The target was a GNAT family acetyltransferase from a Lachnospiraceae bacterium, possibly a single domain of the protein.

Target sequence: MIQTDMLHRPNLNYIKKERFTGSLNGLRYAIYKEVRDEEHTVLMACSYPEPFCFEKTPEEQKKYKEFEFSEEGLNEAINWLGSEE

Starting minibinder sequence: SYYNMSPEERLKILKKKIPESELKKAAKKLGVPDAESLIDYLKELVDHYAATGEISYTSSYLKKIAEKAKSDKELMNILYIIKNVLANQ

All structures and binding effects described here were computed rather than measured.

## Round 1

The binder's third helix received S37->Y and Y41->Q. S37 had contacted target F52 and hydrogen-bonded to the backbone of target C53, while Y41 had rested against target R28, E50 and P51, hydrogen-bonding to E50. The mutations were predicted to render the binder far less potent, and the starting design remained the current lead. No reliable complex emerged. Crowding at position 37, loss of the ring at 41, or both may have been responsible.

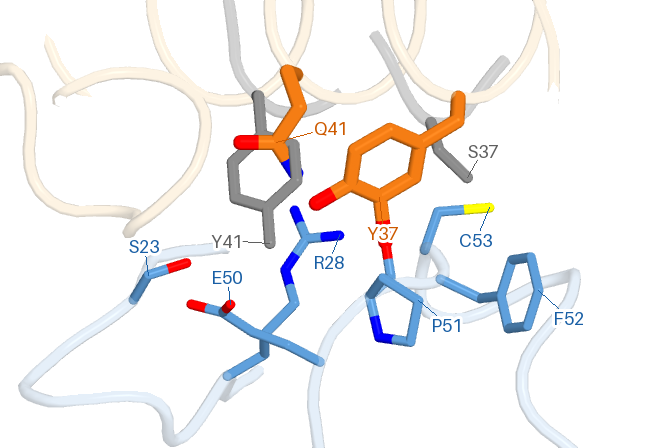
S37->Y and Y41->Q with target R28, E50, P51, F52 and C53; old side chains are gray, new ones orange and target residues blue. Dashes in these pictures mark polar contacts in a single prediction; the text counts only contacts that most of the models share.

## Round 2

E44->R, in helix 3, was combined with the loop mutation T58->V. E44 had lain across target T21 to S23, hydrogen-bonding to S23 and forming a salt bridge with target R28. T58 had hydrogen-bonded to the target's S23 backbone. As far as predicted binding went, the pair was highly detrimental and was discarded. The variant could not be placed with confidence. Arginine would plausibly repel target R28, and valine lacks threonine's hydroxyl, but these effects were not separated.

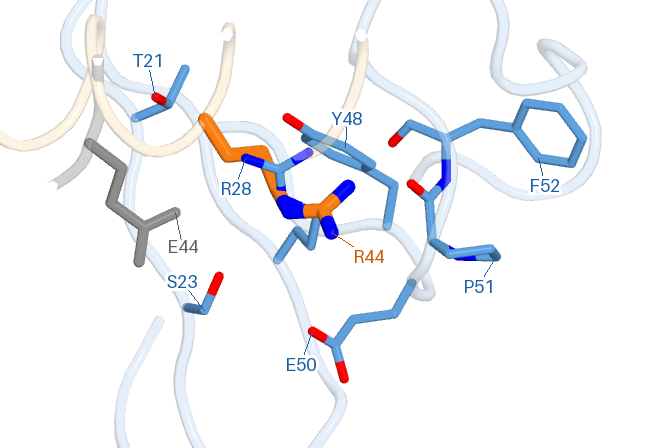
E44->R overlaid on the earlier pose, with target T21, S23 and R28.

## Round 3

L11->E replaced a helix 1 leucine that had no consistent contact with the target. Its predicted effect was to weaken binding, so the current lead stood. E11 made no consistent contact either, but the binder shifted, losing the salt bridge from its R10 to target E18 and the contact of its S37 with target F52, while gaining contacts with target E18, F20 and G22. Any effect was presumably indirect.

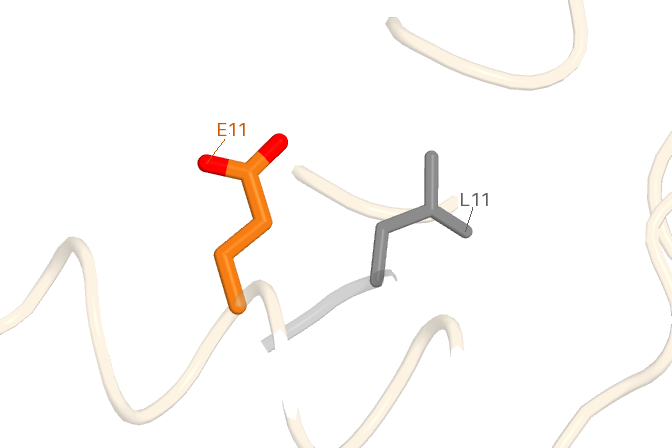
L11->E, with the earlier binder overlaid on the new pose and no target residue near enough to draw.

## Round 4

D34->L altered a loop aspartate salt-bridged to target K56, and E44->D shortened the glutamate that engaged target S23 and R28. The variant showed much poorer predicted binding and was dropped. Its position on the target was uncertain. Leucine cannot pair with a lysine's charge, and aspartate may have been too short to reach the glutamate's partners; either could have contributed.

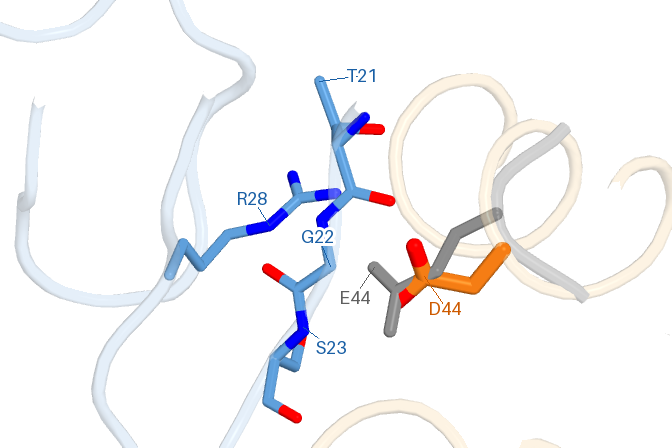
E44->D overlaid on the earlier pose, with target T21, G22, S23 and R28.

## Round 5

D40->R was tested with Y61->S. In helix 3, D40 had formed a salt bridge with target R28 and touched target C53; in helix 4, Y61 had covered target E50 and P51. The prediction was sharply reduced binding, and neither mutation was kept. No dependable arrangement was found. A long, positive side chain beside target R28 and the loss of aromatic packing were both plausible causes.

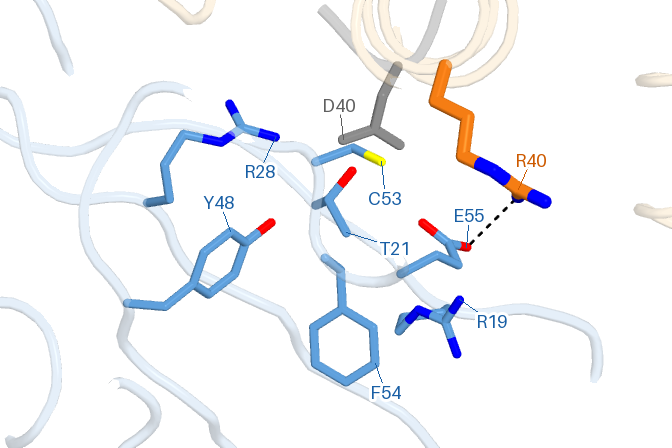
D40->R with target R19, T21, R28 and C53.

## Round 6

Helix 3 received D40->S and H48->N, replacing the aspartate paired with target R28 and a histidine that had lain against target H8 and F20. Together they were predicted to render the binder far more potent, and this variant became the current lead.

S40 hydrogen-bonded to target R28 and still touched target C53. N48 retained contact with target F20 and added a hydrogen bond to the backbone of target T21. Nearby, binder D47 gained packing on target F20 and hydrogen bonds to T21, although binder K43 lost its bond to target Y14. The smaller polar residues may have let the helix settle against the target's strand, but neither could be credited alone.

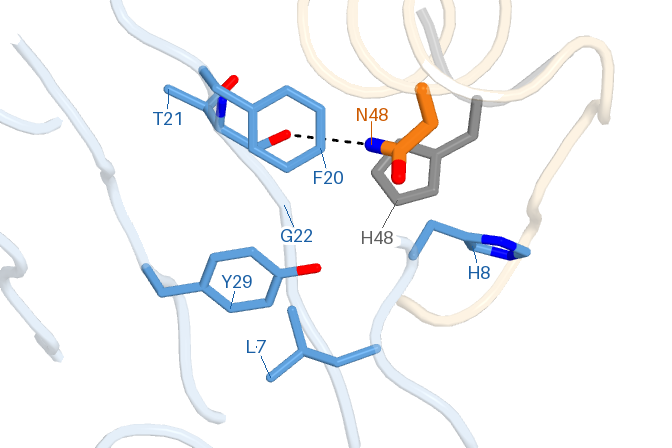
H48->N with target H8, F20, T21 and G22.

## Round 7

K43->R changed a helix 3 lysine that had packed against and salt-bridged to target E18 while hydrogen-bonding to the target's R19 backbone. For predicted binding, the mutation was detrimental, and it was not retained. R43 kept the salt bridge but lost the packing and the backbone bond. Charge alone seemed insufficient, perhaps because the broader guanidinium group fitted this target loop less well.

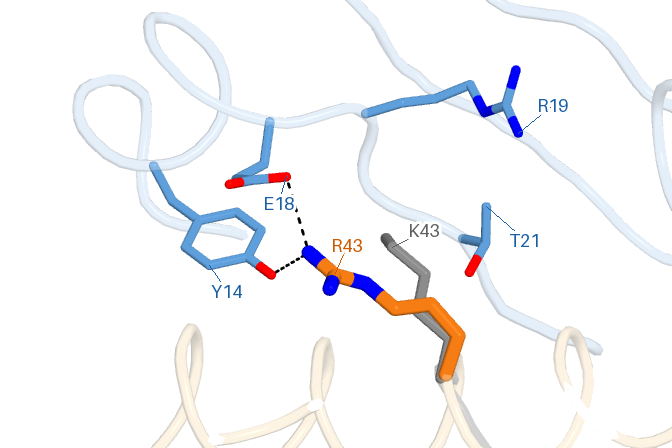
K43->R with target Y14, E18, R19 and T21.

## Round 8

N4->S changed a loop residue that only grazed target K17 and E18, and S37->M replaced the serine set against target F52 and C53. The expected effect was to weaken binding greatly, leaving the current lead in place. S4 remained peripheral. M37 touched target F52, C53 and K56 but lacked the hydrogen bond to the C53 backbone, and binder Y41 lost its bond to target E50. Added bulk at 37 was the likelier cause, although it was not isolated.

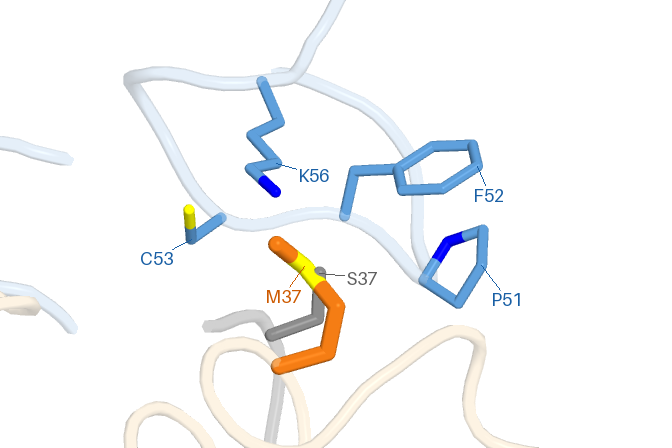
S37->M with target P51, F52, C53 and K56.

## Round 9

D34->E lengthened the acid paired with target K56, and S37->F replaced the serine bonded to the target's C53 backbone. This variant showed far poorer modelled binding and was set aside. E34 lost regular contact, while F37 lay against target F52 and K56 without the backbone bond. Salt bridges from binder E36 to target K56 and from binder K43 to target E18 also disappeared. The ring may have pushed the neighbouring acids away from the lysine, though the longer acid could also have fitted poorly.

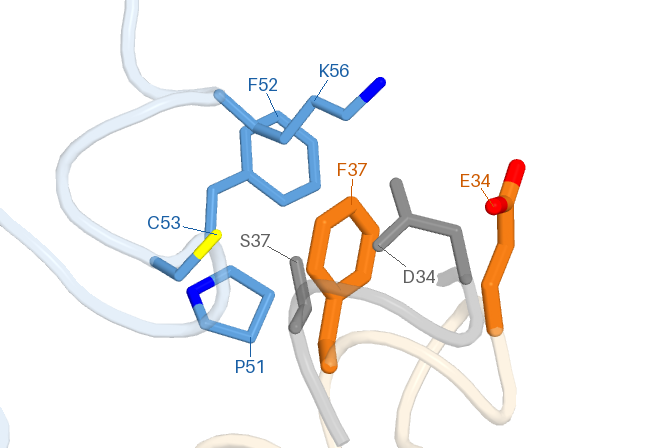
S37->F and D34->E with target P51, F52, C53 and K56.

## Round 10

E36->N and E44->Q turned two helix 3 acids into amides. E36 had formed a salt bridge with target K56, and E44 had paired with target R28 and hydrogen-bonded to target S23. The prediction was a steep reduction in binding, and the pair was rejected. No trustworthy complex was obtained. Amides can hydrogen-bond but carry no charge, suggesting that at least one of these salt bridges mattered.

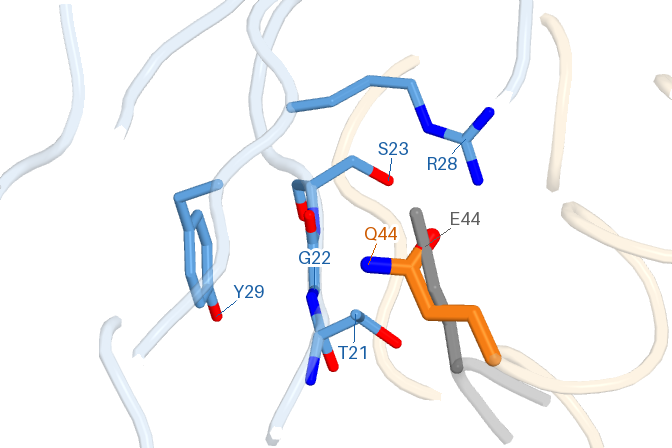
E44->Q overlaid on the earlier pose, with target T21, G22, S23 and R28.

## Round 11

D34->R reversed the charge of the loop residue paired with target K56. It was predicted to render the binder less potent and was not carried forward. R34 sat near the like-charged target lysine, and binder S37 lost its hold on target F52 and C53, bonding instead to the target's P51 backbone. Repulsion probably unsettled this edge of the interface.

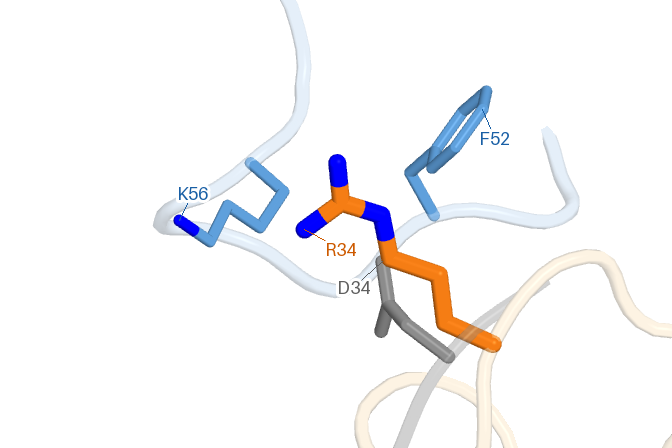
D34->R with target F52 and K56.

## Round 12

S40->N enlarged the serine that hydrogen-bonded to target R28 and touched target C53. In terms of predicted binding, it was severely detrimental, and serine was retained. The variant had no well-defined placement. The site appeared tight: the similarly sized aspartate may have been tolerated because it paired with target R28, a compensation unavailable to asparagine.

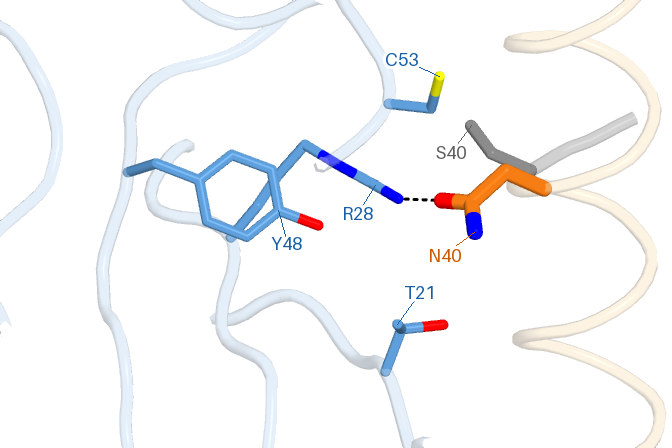
S40->N with target T21, R28 and C53.

## Round 13

Helix 1 of the binder received R10->K and K17->Q. R10 had formed a salt bridge with target E18, whereas binder K17 had no lasting contact. Their computed effect was to strengthen binding, and both joined the current lead. Neither new residue contacted the target consistently. The binder shifted, bringing its P7 against target Y14 and adding a backbone hydrogen bond between its S40 and target R28, while its K43 lost the salt bridge to target E18. These exchanges did not clearly explain the gain.

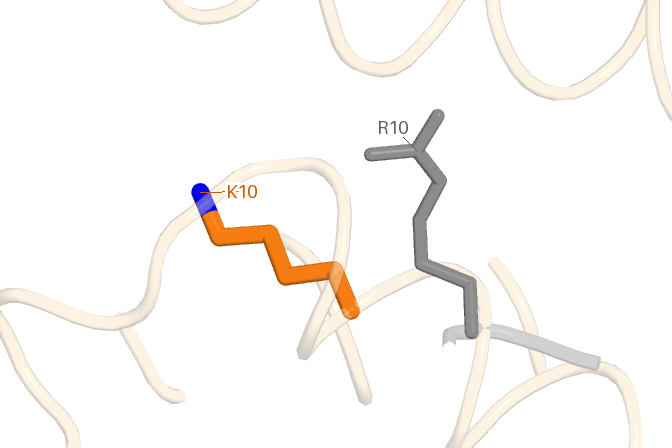
R10->K, with the earlier binder overlaid on the new pose and no target residue near enough to draw.

## Round 14

L11->E was tested again, now in a binder carrying D40->S, H48->N, R10->K and K17->Q. The helix 1 leucine still had no regular target contact. The variant showed better predicted binding and became the current lead. E11 only brushed target R19. A weak charge attraction was possible, but so marginal a contact explained little. The contrast with round 3 suggested that the effect depended on the surrounding sequence and pose.

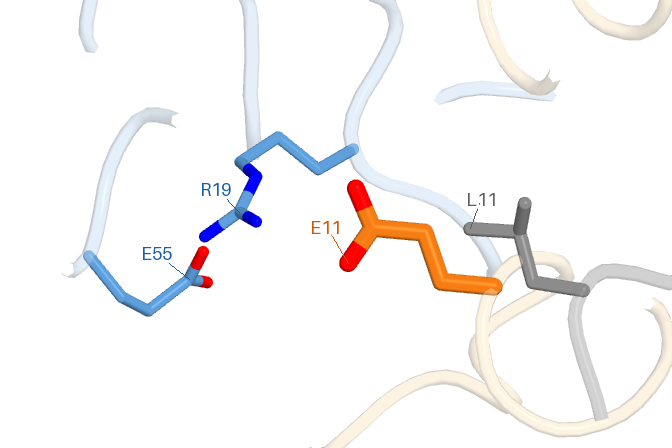
L11->E with target R19 and E55, the earlier binder overlaid on the new pose.

## Round 15

M5->W and D34->W placed tryptophans in two binder loops. M5 had made no persistent contact, while D34 had packed against and salt-bridged to target K56. The prediction was greatly reduced binding, and both were dropped. No credible complex was modelled. Loss of the short acid at 34 would fit the earlier results there, but a contribution from W5 could not be excluded.

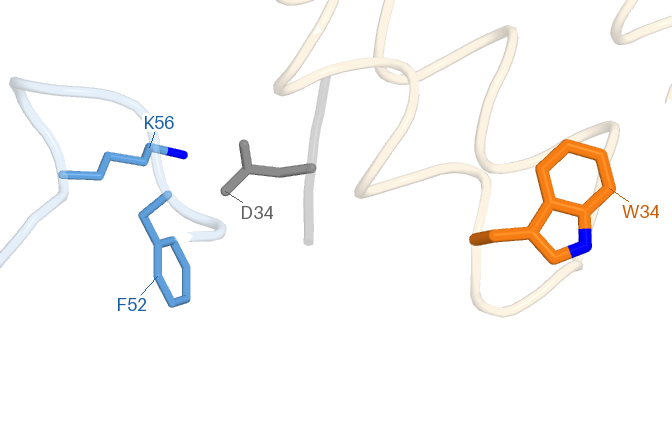
D34->W overlaid on the earlier pose, with target F52 and K56.

## Round 16

E36->N removed a helix 3 acid paired with target K56, and S59->L replaced a loop serine lying at the fringe of target S23 and E50. The mutations were predicted to render the binder much less potent, so the current lead was unchanged. The binding mode was unresolved. As in round 10, a lost charge pair with target K56 may have contributed, though a leucine beside polar target residues could also have been unfavourable.

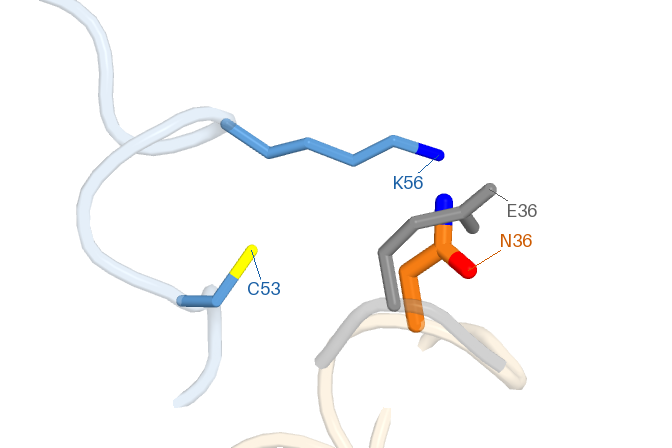
E36->N with target C53 and K56.

## Round 17

Y41->A removed the helix 3 ring that lay against target R28, E50 and P51 and hydrogen-bonded to E50. As far as predicted binding went, this was highly detrimental, and tyrosine was kept. A41 scarcely reached target R28. Binder S40 lost its backbone hydrogen bond with target R28, and binder N48 its bond to the target's T21 backbone, although binder K10 gained a salt bridge with target E18. The tyrosine probably both filled its site and helped seat the helix.

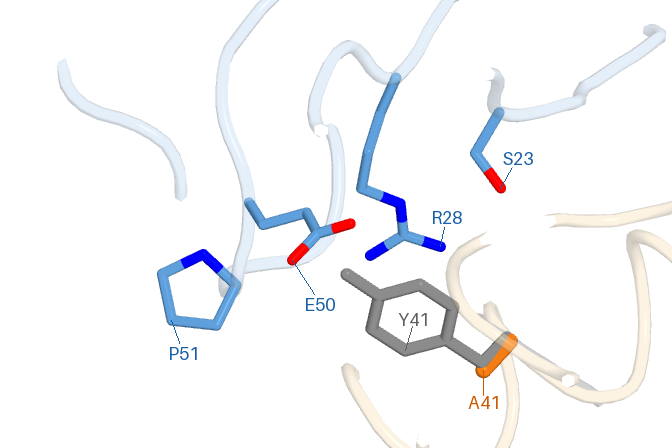
Y41->A with target S23, R28, E50 and P51.

## The resulting design

The best design was that of round 14, carrying R10->K, L11->E, K17->Q, D40->S and H48->N. Its interface was modelled with confidence, and it was predicted to bind far better than the starting design.

Final sequence: SYYNMSPEEKEKILKKQIPESELKKAAKKLGVPDAESLISYLKELVDNYAATGEISYTSSYLKKIAEKAKSDKELMNILYIIKNVLANQ

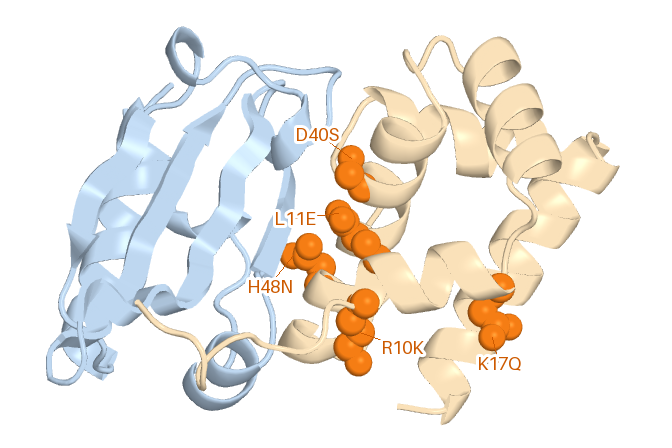
The whole final complex, with the target pale blue, the binder pale orange and side chains that differ from the start as orange spheres.

## What the predictions favoured

Helix 3 of the binder carried most of the interface. Around target R28, the predictions favoured a small serine at binder position 40, a tyrosine at 41 reaching target E50 and P51, and a glutamate at 44 that also bonded to target S23. Along target F20 and T21, they favoured D47 and N48, compact polar residues that hydrogen-bonded to the strand's backbone. Lysine was preferred to arginine at 43, near the target's R19 backbone. At the other end, binder D34 and E36 paired with target K56, and S37 fitted against target F52 and C53. Binder T58 and Y61 added contacts with target S23 and with E50 and P51, respectively, while the helix 1 gains appeared to depend on context.

The clearest changes to avoid, each tested alone, were asparagine at 40, alanine at 41, and arginine at 34 or 43. The predictions also disfavoured bulky residues at 37 and replacement of E36 or E44, although that evidence came only from paired mutations.